# Binding the tryptophan face of a DUF1876 protein

A single tryptophan projects from a β-strand of the target, a DUF1876 domain-containing protein. Beside it lies a row of hydrophobic side chains, flanked by a helix. A 75-residue minibinder is modelled against this surface. All structures and outcomes here come from computation, not from measured affinities.

Target sequence: MAMKALLEWHIDLGFQEIGHRDTRTAVSLRLPDNTELHAEGHARKHPDDPRQTQVGEELAAARALNELARQLLAKAADDIEHATHIPAHPTM

Starting binder: NDDEENEIRMTVEEEDLPGGDRRITITIRGPRDALRRKAERASELAPGDMSPAAAVVYIYVVKALAVALRRRRRS

The predicted pose of the binder on its target:
Amino acid sequence: MAMKALLEWHIDLGFQEIGHRDTRTAVSLRLPDNTELHAEGHARKHPDDPRQTQVGEELAAARALNELARQLLAKAADDIEHATHIPAHPTM
Amino acid sequence: NDDEENEIRMTVEEEDLPGGDRRITITIRGPRDALRRKAERASELAPGDMSPAAAVVYIYVVKALAVALRRRRRS
Repeated sequence: MAMKALLEWHIDLGFQEIGHRDTRTAVSLRLPDNTELHAEGHARKHPDDPRQTQVGEELAAARALNELARQLLAKAADDIEHATHIPAHPTM
Repeated sequence: NDDEENEIRMTVEEEDLPGGDRRITITIRGPRDALRRKAERASELAPGDMSPAAAVVYIYVVKALAVALRRRRRS
């Protein structure tokens, strides 16, 4: 049989405008092993920037993604410690 | 490599929600080996200690946001 195994990552980003100045982004990631990770980020809009909405969404999403990356790094460190019984020390 | 890029598919769905909220759903699908190689290459280019899985998520989400936000055109 020549079928390849296909993997899927599912990412859902929700953008919420709070009041007139704040953007919240909630990100959820579902890995192929059905692990789900959740992170959020916030950004405050600058009143002088004519691109306020786009900048708020980009910054909030970037902050959410950075937090998600920390969770993935922590998950990888925990998996190593669990398998080897040696404490892992992330350098972040 | 362009062949690895052609084996991985990304879909992006946008939904405008009440109150000015919105949702972006991104699906990344491909063969295990192609995704692994892409993740390893992306991890080498990413700043800091980013795992291969995080690097894949980061790269494709950034690409998807660039597309989705550009299409919105500052709505």

The binder's second strand pairs with the target's through backbone hydrogen bonds running from target L7 to F15, while its third helix covers target W9, I11, L13 and L65. Every substitution is in the binder, and each variant is built on, and compared with, the best design so far.

## The paired strands and their hydrophobic face

E7I+I26V+D49S is predicted to be harmless. Binder I26 rests against target I11 and L13; valine, one carbon shorter, gives up that packing but keeps the backbone hydrogen bond to I11. Binder V57 picks up contact with I11, which may compensate. Neither I7 nor S49 engages the target, and the starting design stays in place.

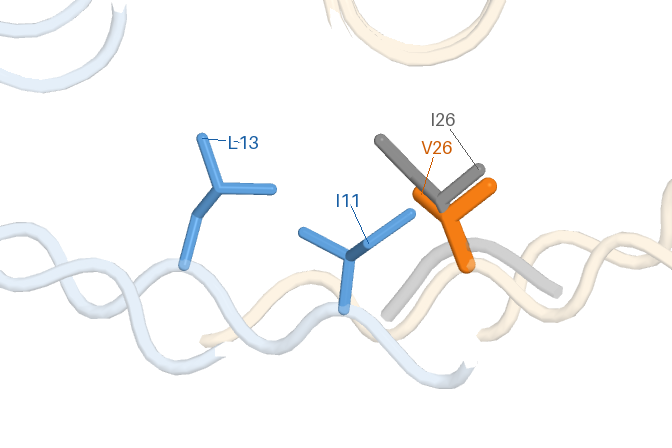
I26V beside target I11 and L13, with the old side chain gray, the new one orange and target residues blue. These views use one predicted model apiece and draw its polar contacts as dashes; only those that persist from model to model count as bonds in the text.

R23A+I26N is predicted to be very harmful. The complex can no longer be modelled reliably, so the new contacts are unknown. Asparagine would bring a polar amide against target I11 and L13, a plausible penalty, but alanine also removes the arginine that lay against target D12.

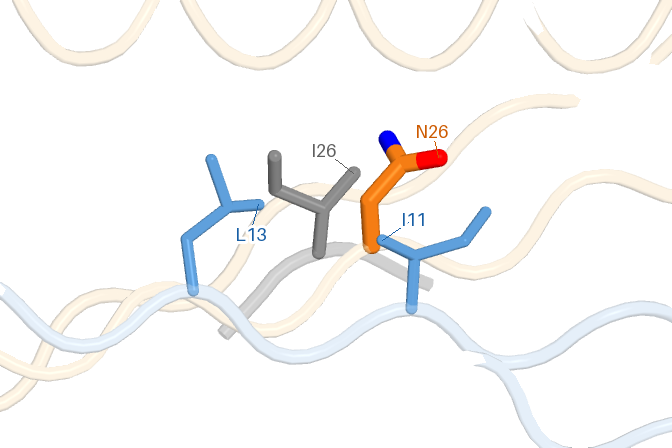
I26N with target I11 and L13.

E7L+V61Y is also predicted to be harmful, again without a trustworthy arrangement of the chains. Binder E7 has no stable contact to lose, whereas V61 nestles among target I11, L13 and L65. A space that fits valine probably cannot hold a phenol ring.

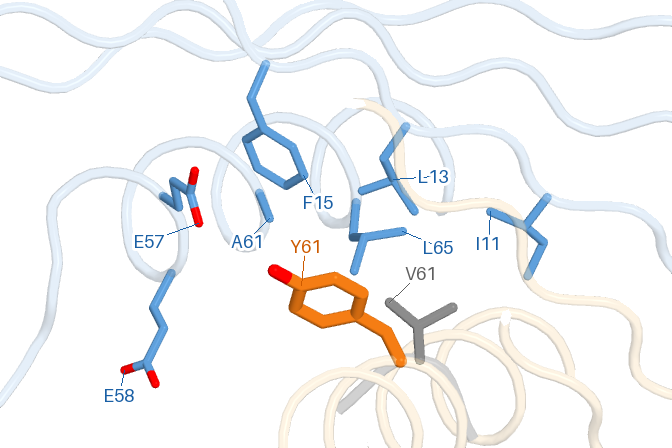
V61Y amid target I11, L13, F15 and L65.

The pair D3E+T25H is predicted to be helpful. Position 3 makes no contact with either side chain. Binder T25 only grazes target I11 and D12, but histidine lies against D12 and hydrogen-bonds to it. Side chains alternate along a strand, so this position faces away from the hydrophobic row, where a polar partner for aspartate makes sense. That bond is the likeliest source of the gain, and both substitutions are carried forward.

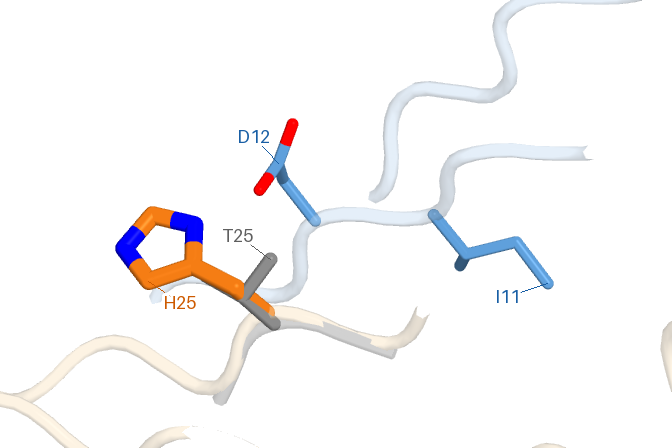
T25H next to target I11 and D12.

I26V+I28L is predicted to be harmful. Both backbone hydrogen bonds survive, and binder L28 gains contact with target W9, but V26 touches only I11 and loses L13. Since I26V was tolerated earlier, suspicion falls on leucine or on the combination. Leucine lacks the β-branching that favors a strand.

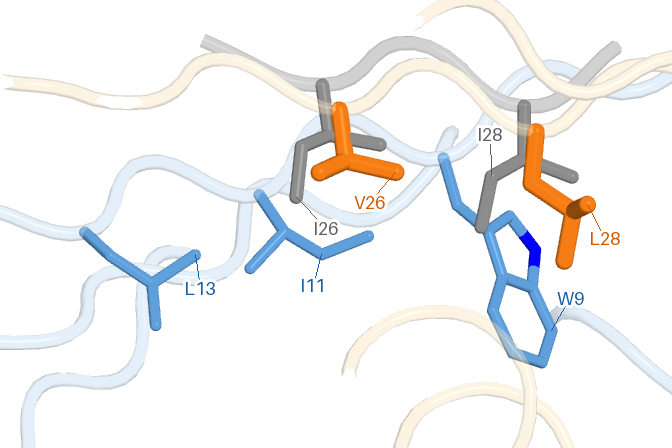
I26V and I28L along target W9, I11 and L13.

For R23K+I28S, the predicted effect is very harmful. Lysine skims target L13 and G14 just as arginine does, and serine keeps the backbone bond to W9. Elsewhere, binder H25 loses its packing against target D12, and binder A54 parts from target A69. A small polar residue at 28 may leave the hydrophobic face underfilled, although the change at 23 cannot be cleared.

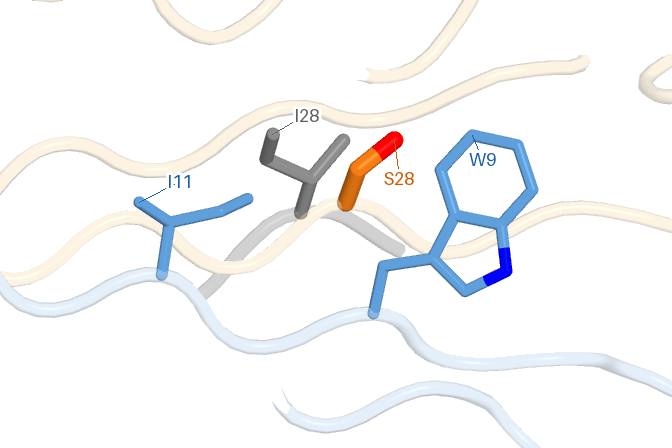
I28S near target W9 and I11.

## The helices around the tryptophan

R32E+Y58T is predicted to be harmless. Binder residue 32 keeps its backbone bond to target A5 and its contact with L7 despite the charge reversal, suggesting that charge matters little here. Threonine at 58 gives up tyrosine's contact with target L65 at no evident cost. The variant is not adopted.

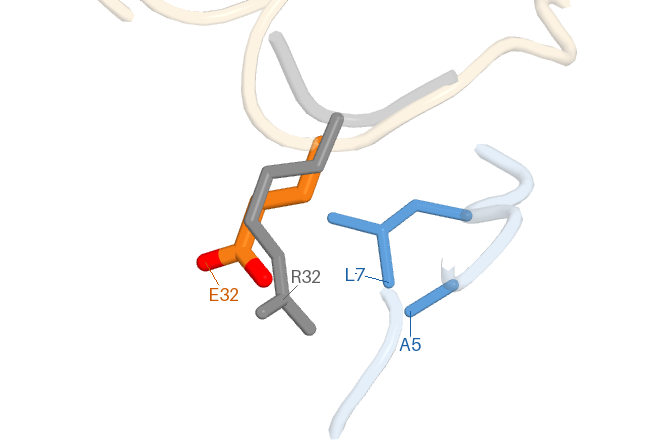
R32E beside target A5 and L7.

The triple substitution V57W+Y58I+V61D is predicted to be harmful. The binder shifts, and none of the three new side chains holds a contact. Previously, binder V57 met target W9, I11 and L29, Y58 met L65, and V61 met I11, L13 and L65. Tryptophan is probably too bulky for its place, and aspartate would be costly to bury among aliphatic groups, but their effects cannot be separated.

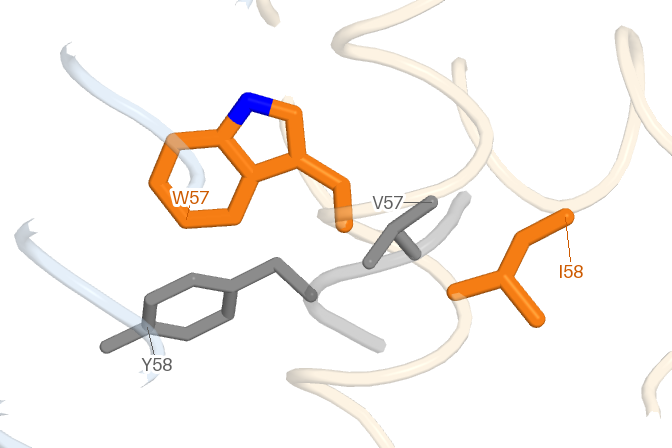
V57W and Y58I, with the old binder superimposed on the new pose.

A53D+V56L is predicted to be helpful. Both binder positions touch target W9 before and after. Aspartate additionally reaches target L72, while leucine offers the indole ring a larger nonpolar surface. Binder I28 now meets W9 and R29 meets target L6, though binder R32 loses its bond to A5 and A54 its contact with L72. Fuller enclosure of the tryptophan may explain the gain. This becomes the best design so far.

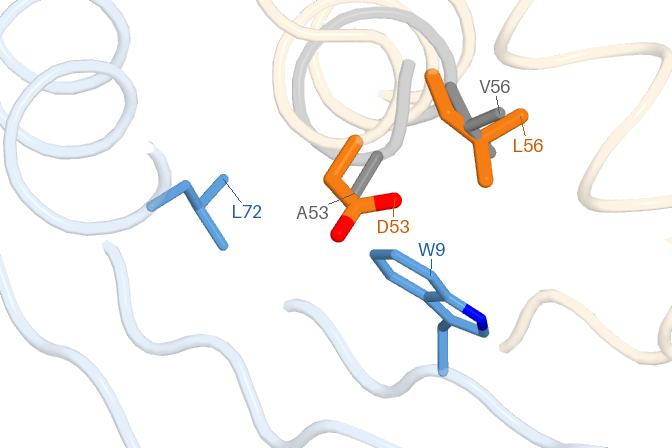
A53D and V56L around target W9 and L72.

With I24V+S51T+L69A, the predicted effect is helpful. Binder residue 24 keeps its backbone bond to target L13, and its side-chain contact moves from F15 to L13. In the loop, S51 scarcely reaches target L72, whereas threonine, with an extra methyl group, settles against L73. Alanine at 69 drops leucine's contact with target Q54, and the unchanged binder Y58 gains hydrogen bonds to target N66. No single substitution can take the credit, and all three are kept.

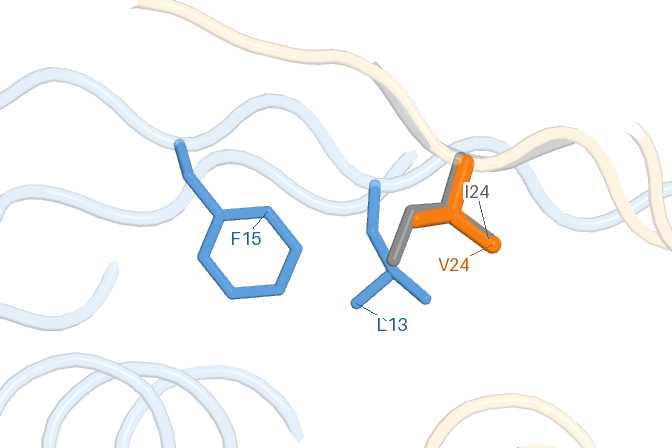
I24V with target L13 and F15.

## The rim of the interface

T27N+Y58M+R72A is predicted to be harmful. Binder N27 gains a hydrogen bond to target H10, while M58 retains the contact with target L65 but cannot reproduce tyrosine's bonds to N66. That loss is one candidate cause. Binder R72 has no stable contact at this stage, though it paired with target E57 in the starting design, so its charge may still count.

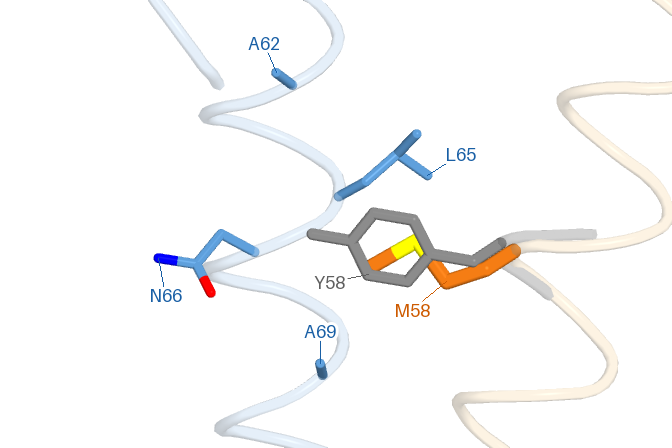
Y58M facing target A62, L65, N66 and A69.

R32L+L56M+R72M is predicted to be very harmful. Binder L32 stays against target L7 and regains the backbone bond to A5, and M72 makes no contact. The clearest damage is around target W9, which methionine at 56 fails to hold and binder V57 also loses. Binder I26 slips from target I11 to L13. Loosened packing around the tryptophan is a reasonable explanation, though an unproven one.

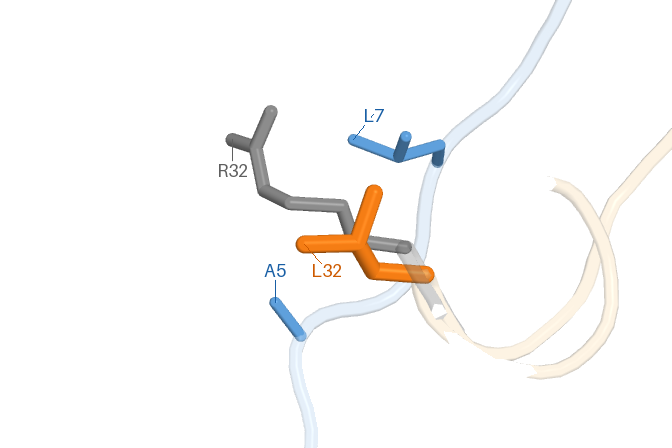
R32L beside target A5 and L7.

E4D+S43A is predicted to be harmless. These positions, in the binder's first and second helices, have no lasting contact with the target before or after. The best design so far is unchanged.

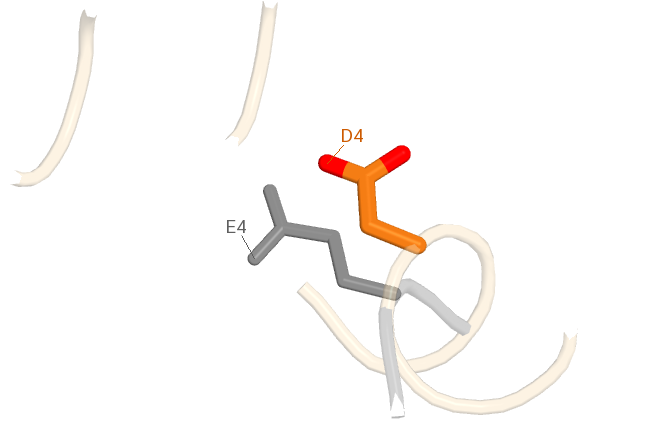
E4D, with no target residue near enough to draw.

R32E+D49P is likewise predicted to be harmless and is not retained. Glutamate keeps the contact with target L7 and restores the backbone bond to A5, while proline removes only a glancing approach to target L73.

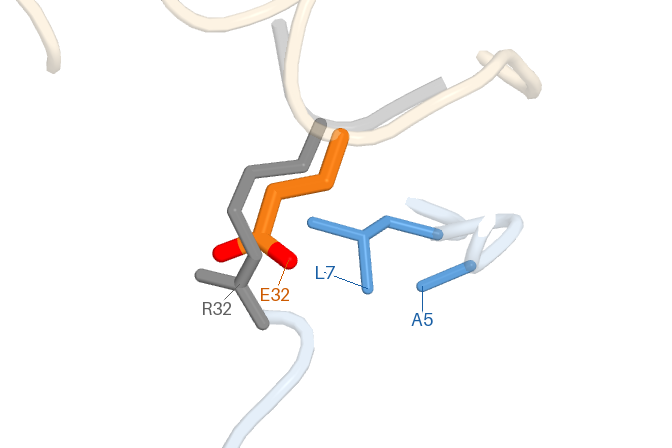
R32E with target A5 and L7.

The prediction for R9E+D49P is that it, too, is harmless. Binder residue 9, on the first strand, engages the target with neither charge, and the loop again accepts proline. Neither substitution is carried forward.

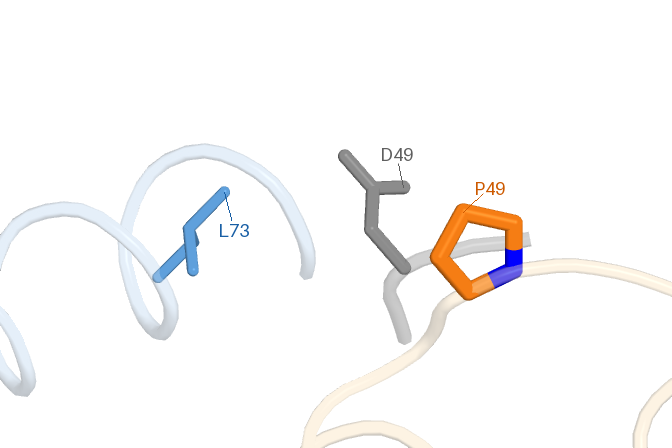
D49P near target L73.

L45A+D49P is predicted to be harmless and is left aside. Trimming binder L45 in the second helix costs no target contact, and P49 again stays clear of the target.

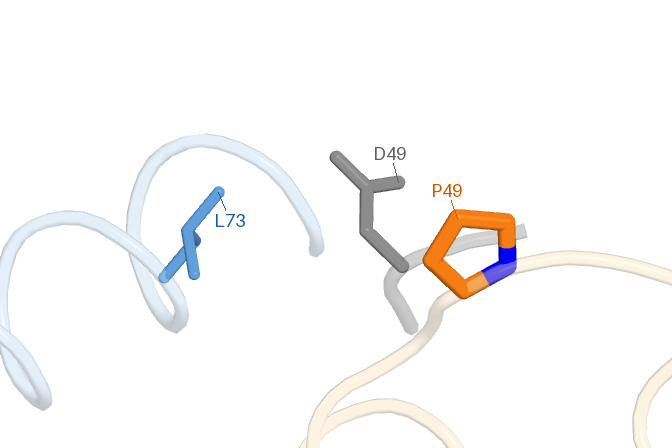
D49P and the neighboring target L73.

R32H+L56F+R72E is predicted to be harmful. Binder H32 touches target L7 and bonds to the A5 backbone, F56 still meets W9, and E72 has no partner. The contacts do not explain the decline. All three variants that replace binder R72 fare worse, however, so a longer-range attraction to acidic target residues such as E57 is possible.

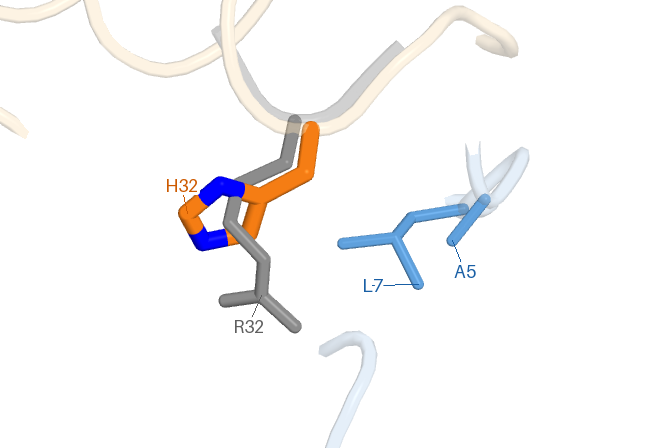
R32H beside target A5 and L7.

I28Y+R32E+Y58V is predicted to be harmless. Binder Y28 keeps the backbone bond and spreads across target W9 and I11, while binder L56 loses W9 and V57 loses I11, so the ring seems to replace their contacts. E32 behaves as before, and binder T27 gains a hydrogen bond to target H10. V58 holds target L65 without bonding to N66, which suggests those bonds are dispensable or can be offset. The variant is not adopted.

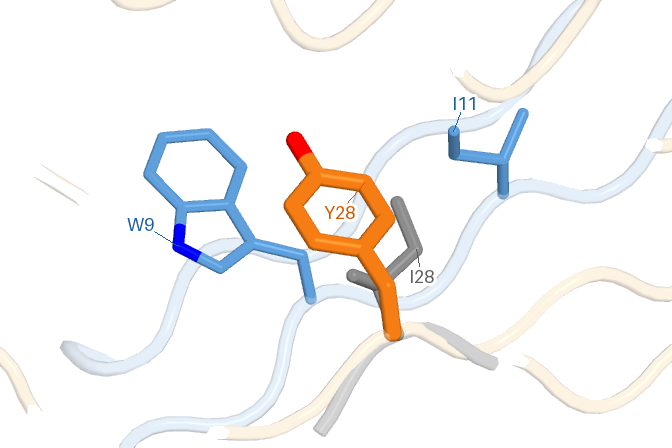
I28Y against target W9 and I11.

## The whole interface

The best design overall carries D3E+I24V+T25H+S51T+A53D+V56L+L69A. Its interface is modelled with confidence and is predicted to be far better than the starting one.

Final binder: NDEEENEIRMTVEEEDLPGGDRRVHITIRGPRDALRRKAERASELAPGDMTPDAALVYIYVVKALAVAARRRRRS

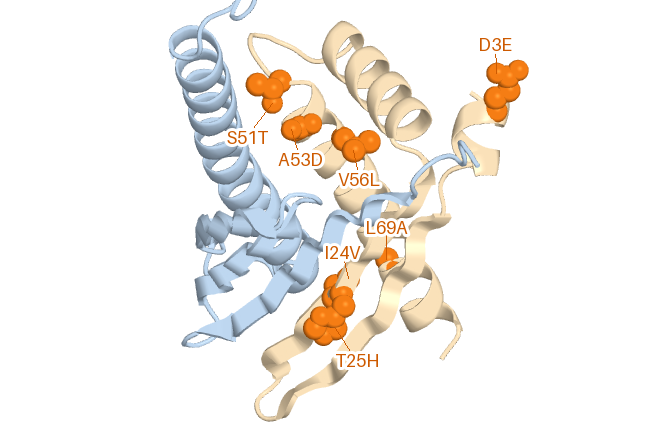
The final complex, with the target pale blue, the binder pale orange and the side chains that differ from the start as orange spheres.

The predictions favor a binder strand that pairs with the target's through positions 22, 24, 26, 28 and 30. They favor β-branched hydrophobic residues at 24 and 26, against target L13 and I11, and isoleucine or possibly tyrosine at 28, against W9. Polar partners suit the flanks: binder H25 for target D12, R29 for E8 and R22 for E57.

On the third helix, the favored arrangement puts D53 and L56 around target W9, with compact valines at 57 and 61 over the hydrophobic row. Binder T51, A54 and Y58 meet the target's helix, although 58 can vary. Positions 4, 9, 43, 45 and 49 tolerate the changes tried, and 32 accepts either charge.

Because substitutions come in groups, the cautions are inferences. The predictions argue against polar residues at 26, leucine or serine at 28, bulky rings at 57 or 61, and a buried charge at 61. They also favor leaving binder R23, L56 and R72 in place.